# Design review: a helical minibinder for HxlR

A methionine projected from a target helix at the middle of the binding site, with a glutamate beside it and an acidic, tyrosine-bearing loop farther along. The target was the HTH-type transcriptional activator HxlR from Methanomicrobia, and the binder was a 79-residue miniprotein that met it with two helices.

Target sequence: MQKESKRCTMYEDDICLCSIEGIMGILSKKWALLIISAIGNNQKLRYNELEKKLDKISPKTLADRLKELENANIIKRESFAQIPPRVEYSLTKEGAELRDAVMPLIKWVSLKDAQR

Starting binder: NKELEEELEFLSEDLKRAERAIKYIKDFIDNLYEIAEILNSEAIRKMIRSAKRLLKKVKRIYKKVEEEYKEVLKEYLSQ

Computed backbone of the complex, before any changes:
Amino acid sequence: MQKESKRCTMYEDDICLCSIEGIMGILSKKWALLIISAIGNNQKLRYNELEKKLDKISPKTLADRLKELENANIIKRESFAQIPPRVEYSLTKEGAELRDAVMPLIKWVSLKDAQR
Amino acid sequence: NKELEEELEFLSEDLKRAERAIKYIKDFIDNLYEIAEILNSEAIRKMIRSAKRLLKKVKRIYKKVEEEYKEVLKEYLSQ
Repeated sequence: MQKESKRCTMYEDDICLCSIEGIMGILSKKWALLIISAIGNNQKLRYNELEKKLDKISPKTLADRLKELENANIIKRESFAQIPPRVEYSLTKEGAELRDAVMPLIKWVSLKDAQR
Repeated sequence: NKELEEELEFLSEDLKRAERAIKYIKDFIDNLYEIAEILNSEAIRKMIRSAKRLLKKVKRIYKKVEEEYKEVLKEYLSQ
């Protein structure tokens, strides 16, 4: 069910201040974008794999960021009843859309920098 | 008159949203600089450049909303 009744004025192209404020409030926290990118690049990752890919992130920081991203419906956490238990993280549809929205800017900058 | 008051309230909320967005984007950039010093990553530096362009765009939006707020306020006070 889509959100409704909240008005969001669109400025310039497709900028809604409500949306920018909301998502940047999440992404301004350290490591958030790198976590999103790591999960998206690998489709799904376990906690220890994320910790290894994000060198020097503390376990507490990683756990906090994962919880915040899960609560914001950017990533999803799946638990598998195994011995030992297995937990995996992947992007939601909304998370994949967010990653895609950021990627054109990154690609555009990368092409200009790599240009001969 | 009541319509002008409602418009002022709406514009004031948008100014607050833009202010918070600007702060969050600046914090995001600061975090990326810190990571770039540790990882020495070109991908992170490219993200910084992209985030700075977004910051510039949101600052332009803030100025537009501020100008509109001033115009509506002037009309409201002239009544």

All structures and effects came from computational prediction of the interface, and none was confirmed by experiment.

At the start, binder helix 1 ran along target L17, E21, M24 and S28, while helix 2 met the loop containing target Y11, E12 and I15. Each mutant was made from the best design so far, called the template.

## The acidic loop and the central helix

The first mutant combined I38D and K57R. Binder I38 had no stable partner, while K57, on helix 2, formed a salt bridge with target D13 and lay against I15. The predicted effect on affinity was beneficial, and this became the template. R57 bridged to target E12 and D14, hydrogen-bonded to the E12 backbone and kept I15. Binder D38 made no lasting contact, so arginine's broad, charged head was the likelier cause, though it was not tested alone.

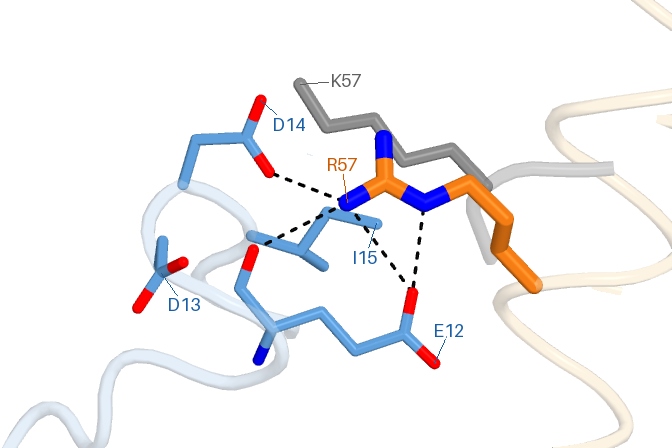
Binder K57R, with the old side chain in gray, the new in orange and target E12, D13, D14 and I15 in blue. The close-ups each come from a single predicted structure, whose polar contacts are dashed; the discussion ignores those that don't recur across predictions.

D14N and R57L changed that arginine along with binder D14, which hydrogen-bonded to target Y11 and touched L17. Once they were introduced, the modeled interaction weakened. The binder shifted, N14 bonded to target T9 instead, and L57 kept only target I15. Losing the positive charge beside the acidic loop probably contributed.

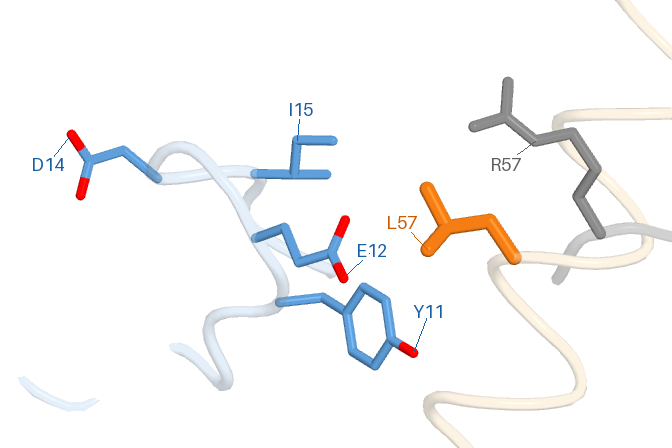
Binder R57L beside target Y11, E12, D14 and I15.

A21R, D38Q and V58F came next. Binder A21 sat against target E21, V58 grazed target L17, and D38 had no regular partner. This mutant was predicted to underperform the template by a wide margin. No reliable binding arrangement emerged, so crowding by large side chains at positions 21 and 58 was only a plausible explanation.

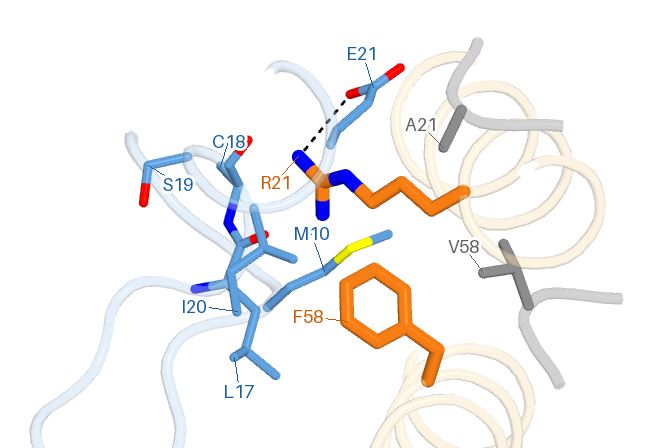
Binder A21R and V58F among target M10, L17, C18, I20 and E21.

Another mutant carried R17Y, N31E and I61H. Binder R17 lay across target L17, C18 and E21, N31 bonded to the backbone of target S28, and I61 covered target Y11, E12, I15 and L17. The binder ended up with far worse predicted binding. It could not be placed with confidence, and the loss could not be traced to any one mutation.

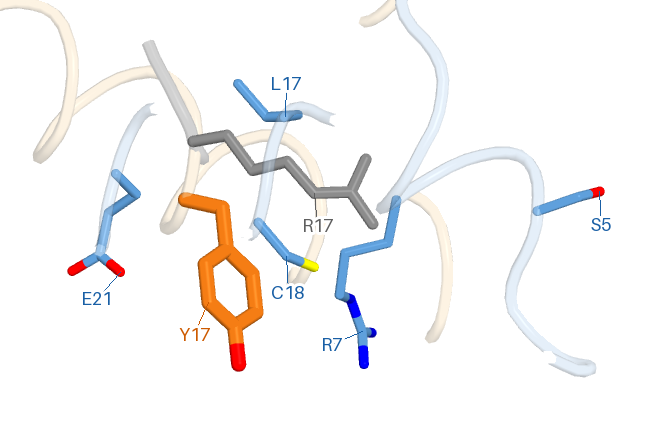
Binder R17Y with target S5, R7, L17, C18 and E21.

D27N, E42A and A43T altered the periphery, where binder D27 brushed target S28 and the other two had no consistent contact. The modeled complex suggested essentially unchanged binding, and the template was kept. T43 reached target P104 and binder D38 paired with target K112, but these edge contacts apparently added little.

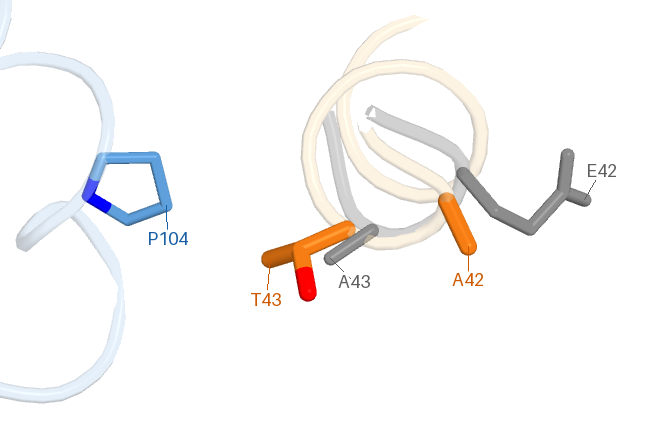
Binder A43T and E42A with target P104, the old binder laid onto the new pose.

## The middle of helix 1

Y24N was paired with R57I. Binder Y24 lay over target E21, M24 and G25, and R57 held the acidic loop. The expected effect on affinity was detrimental. N24 no longer reached target E21, and I57 retained only target I15. Either the smaller covering surface or the missing salt bridges could have explained the decline.

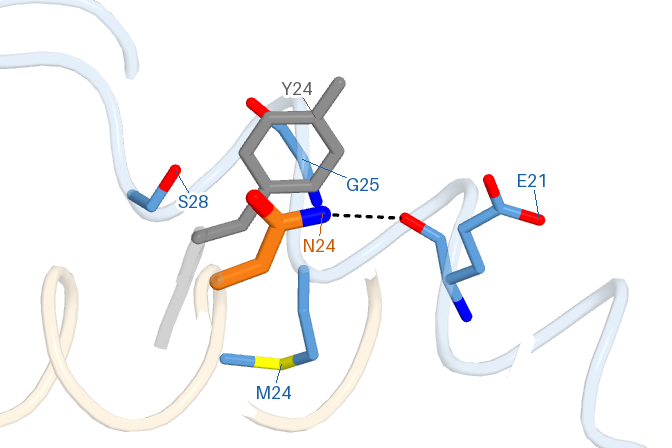
Binder Y24N with target E21, M24, G25 and S28.

R20Y and V58A replaced a binder arginine that formed a salt bridge with target E21 and a valine that skimmed target L17. With both in place, the predicted interaction weakened sharply. No dependable pose remained to inspect. A lost charge pair and a gap left by alanine were both possible causes.

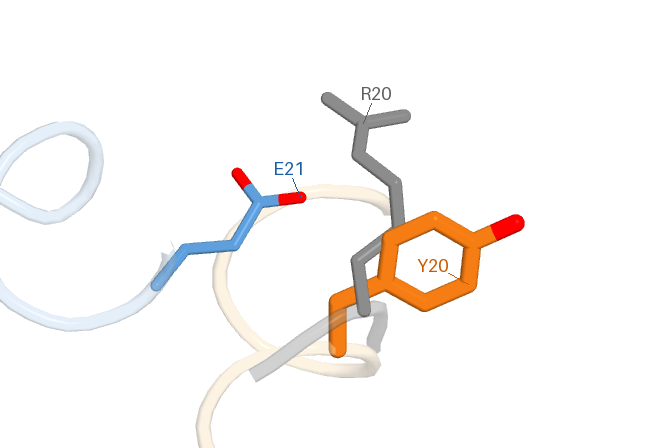
Binder R20Y beside target E21.

Y24I and K46I changed the tyrosine over target E21, M24 and G25 and a helix 2 lysine with no settled contact. The mutant's computed binding fell short of the template's. I24 lost target G25, binder I25 moved from target M24 to I20, and I46 stayed unengaged. A branched side chain probably fitted the flat surface at the glycine less well than a ring.

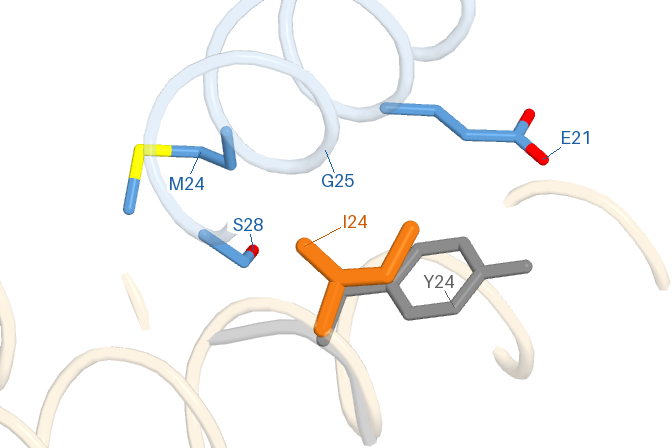
Binder Y24I with target E21, M24, G25 and S28, the old binder superimposed on the new pose.

## The two ends of the interface

F28Y, I35A and V65L spanned the site. Binder F28 rested on target M24 and L27, I35 just reached target L34, and V65 touched target Y11. The binder came out with far better predicted binding and became the template.

Y28 added target L105, A35 settled against target W108, and L65 kept target Y11. Neighbors joined in: binder L32 met target L105, while binder E34 leaned on target W108 and D38 hydrogen-bonded to it. The small alanine may have let helix 1 approach the bulky tryptophan, although no mutation was isolated.

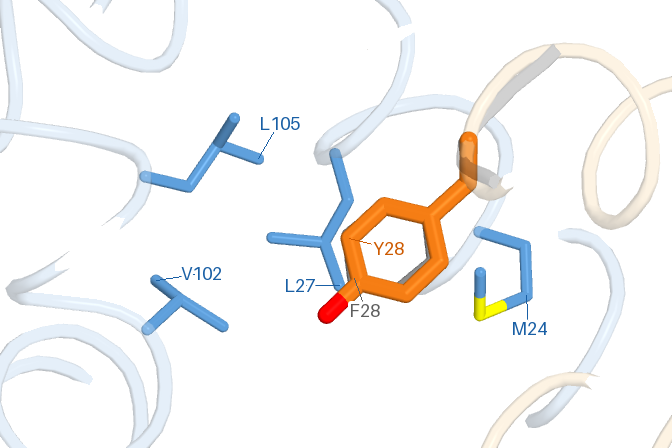
Binder F28Y with target M24, L27, V102 and L105, the old binder laid onto the new pose.

L32F and D38L followed. Binder L32 touched target L105, and D38 engaged target W108 and K112. The modeled complex indicated about the same binding, so neither was carried forward. F32 spread across target L33, L105, W108 and V109, while L38 stayed on W108 without the hydrogen bond or salt bridge. Added nonpolar contact may have offset the polar losses.

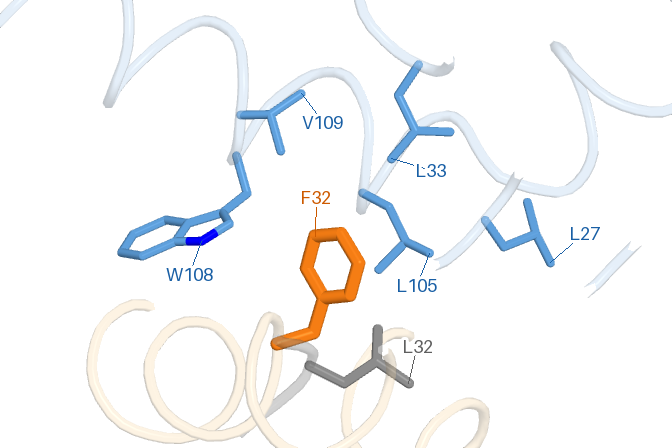
Binder L32F among target L27, L33, L105, W108 and V109.

At the opposite end, D14M and L65Y replaced binder residues that both touched target Y11, with the aspartate also hydrogen-bonding to it. The effect on predicted affinity was unfavorable. Neither new side chain held Y11, and binder R57 lost its bond to the backbone of target E12. The larger residues probably fitted poorly around the loop.

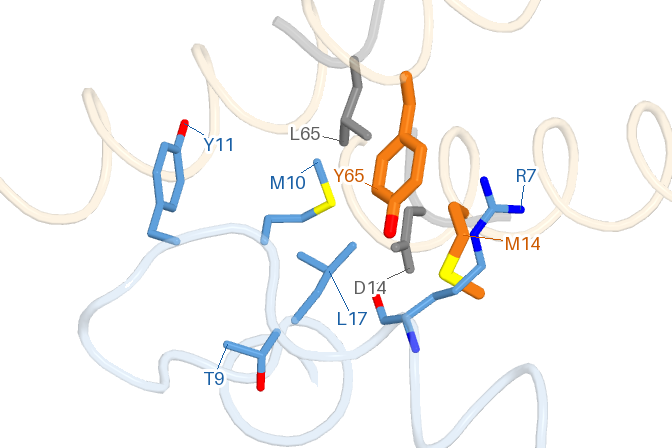
Binder D14M and L65Y with target R7, T9, M10, Y11 and L17.

A35I and R57K restored starting residues where binder A35 met target W108 and R57 held target E12, D14 and I15. Once they were back, the computed interaction weakened greatly. I35 still touched W108, but binder L32 and E34 lost target L105 and W108, respectively, and K57 kept only target I15. This suggested that isoleucine propped helix 1 away and that charge alone could not replace arginine, though their shares were unresolved.

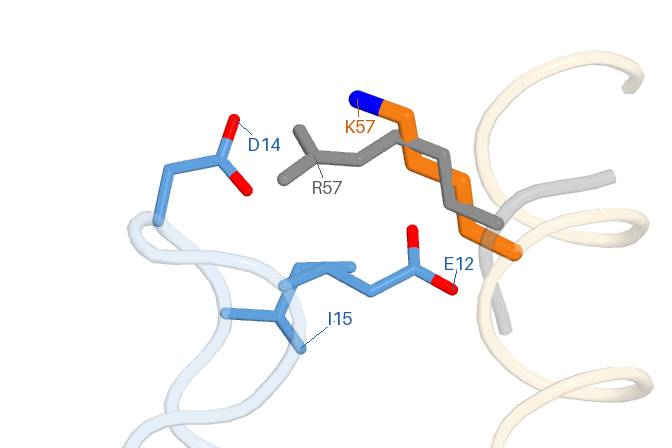
Binder R57K beside target E12, D14 and I15.

## Helix 2 and the nonpolar center

E7Q and I61Q changed a binder glutamate with no stable contact and an isoleucine lying against target Y11, E12 and I15. This mutant was predicted to underperform the template. Q61 hydrogen-bonded to the backbone of target I15, but binder D14 lost target Y11 and L17. The polar side chain seemed to gain its bond at the expense of the surrounding fit.

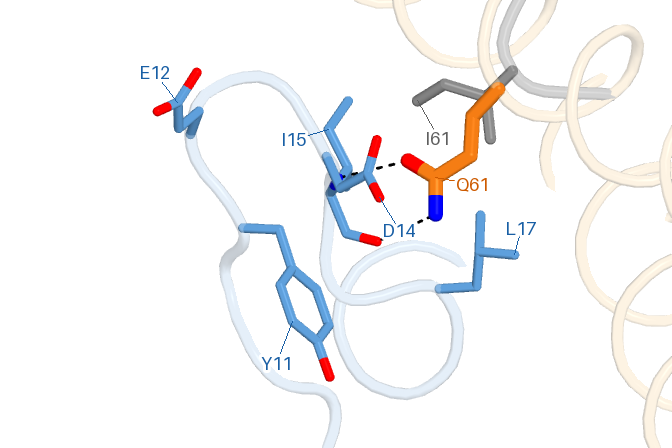
Binder I61Q with target Y11, E12, D14, I15 and L17.

I25T and M47L were made together. Binder I25 touched target M24, and M47 lay on target V102 and P104. The binder ended up binding better in the prediction and became the template. T25 kept M24 and L47 kept P104, while binder L54 gained target M24 and N31 regained its bond to the backbone of target S28. Shorter side chains may have allowed closer seating, but the mutated residues' own contacts did not explain the gain.

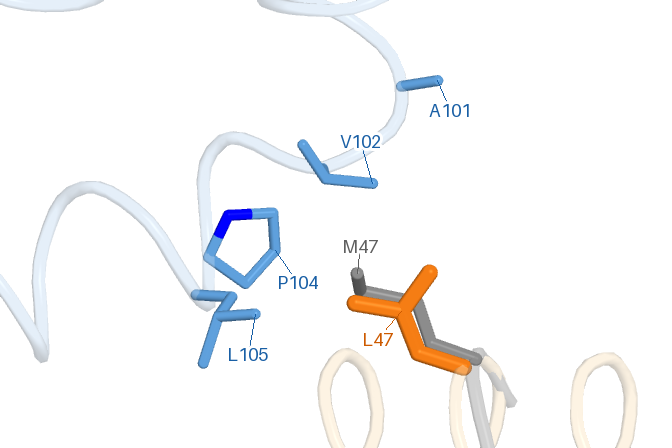
Binder M47L near target A101, V102, P104 and L105.

A18T and Y24D altered the alanine against target L17 and the tyrosine over target E21, M24 and G25. The modeled complex pointed to much looser binding. T18 kept L17, but binder D24 and A21 both lost target E21. As with the other replacements at position 24, the ring's coverage was gone, and repulsion from E21 may have added to the cost.

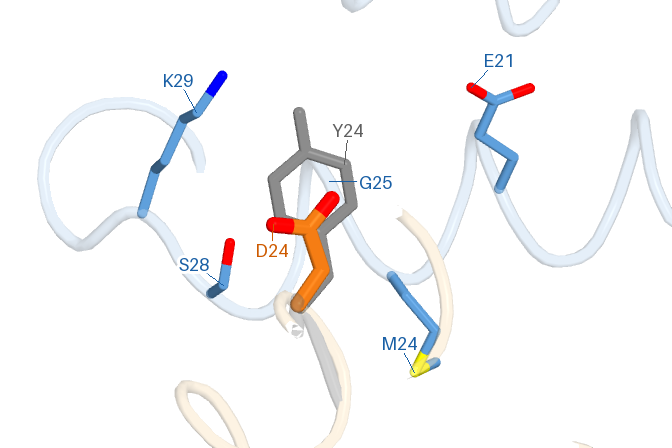
Binder Y24D with target E21, M24, G25, S28 and K29.

L54P and L65I replaced helix 2 leucines, the first against target I20 and M24 and the second against target Y11. The expected effect on affinity was detrimental. P54 made no persistent contact, I65 kept Y11, and binder R57 lost its backbone bond to target E12. Proline probably removed useful packing and may also have distorted the helix.

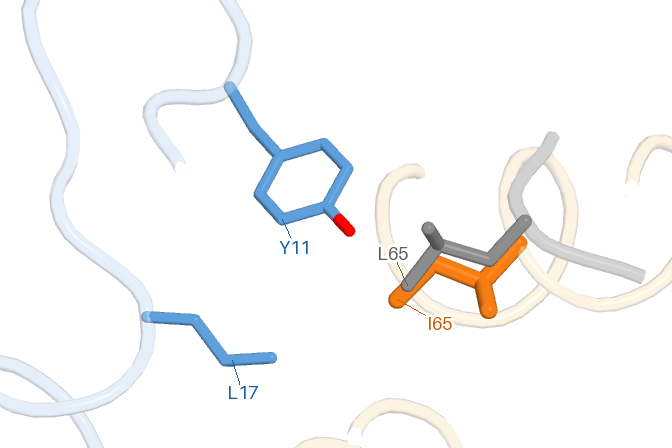
Binder L65I beside target Y11 and L17.

Y28N, L54E and V58M changed the center. Binder Y28 touched target M24, L27, S28 and L105, L54 met target I20 and M24, and V58 grazed target L17 and I20. Once these were introduced, the predicted interaction weakened severely. The binder shifted, and N28 bonded to target backbone but lost L105. E54 bonded to target Y11 near the like-charged E12, and M58 met target Y11 and M24. The new hydrogen bonds apparently could not replace the nonpolar packing.

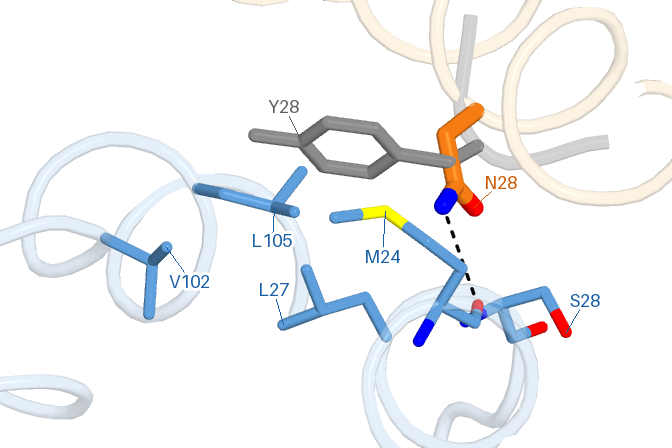
Binder Y28N with target M24, L27, S28, V102 and L105.

## The interface as a whole

The best design carried I25T, F28Y, I35A, I38D, M47L, K57R and V65L. Its interface was modeled with confidence, and its predicted binding was far better than that of the starting design.

Final binder: NKELEEELEFLSEDLKRAERAIKYTKDYIDNLYEAAEDLNSEAIRKLIRSAKRLLKRVKRIYKKLEEEYKEVLKEYLSQ

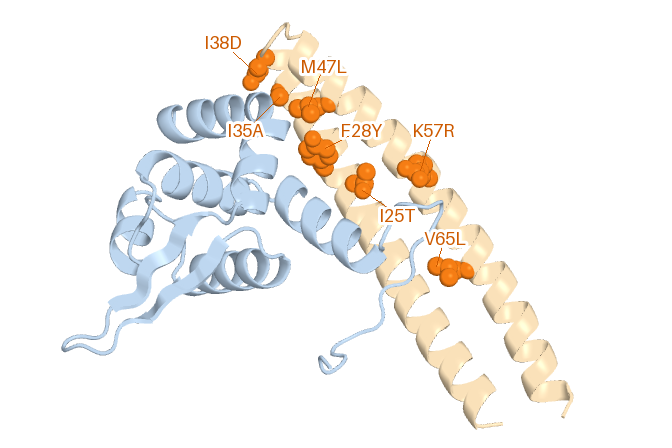
The whole final complex, with the target in pale blue, the binder in pale orange and side chains that differ from the start as orange spheres.

At the target's acidic loop, the predictions favored binder R57 for salt bridges and a backbone bond, with binder D14, I61 and L65 around target Y11. In the center they favored aromatic rings at binder positions 24 and 28 and a leucine at 54, surrounding target M24. Against target W108 they favored a small residue at binder position 35. T25 and L47 were favored as a pair, while positions 32 and 38 tolerated a joint change.

The predictions disfavored replacing binder R57, even with lysine, removing the ring at 24, putting polar residues at 54 or 61, and placing proline at 54. Mutants that enlarged binder A21 and V58, or exchanged R17 or R20 for tyrosine near target E21, lost a reliable pose altogether. Every mutant carried several mutations, so each of these preferences remained an inference from combined changes.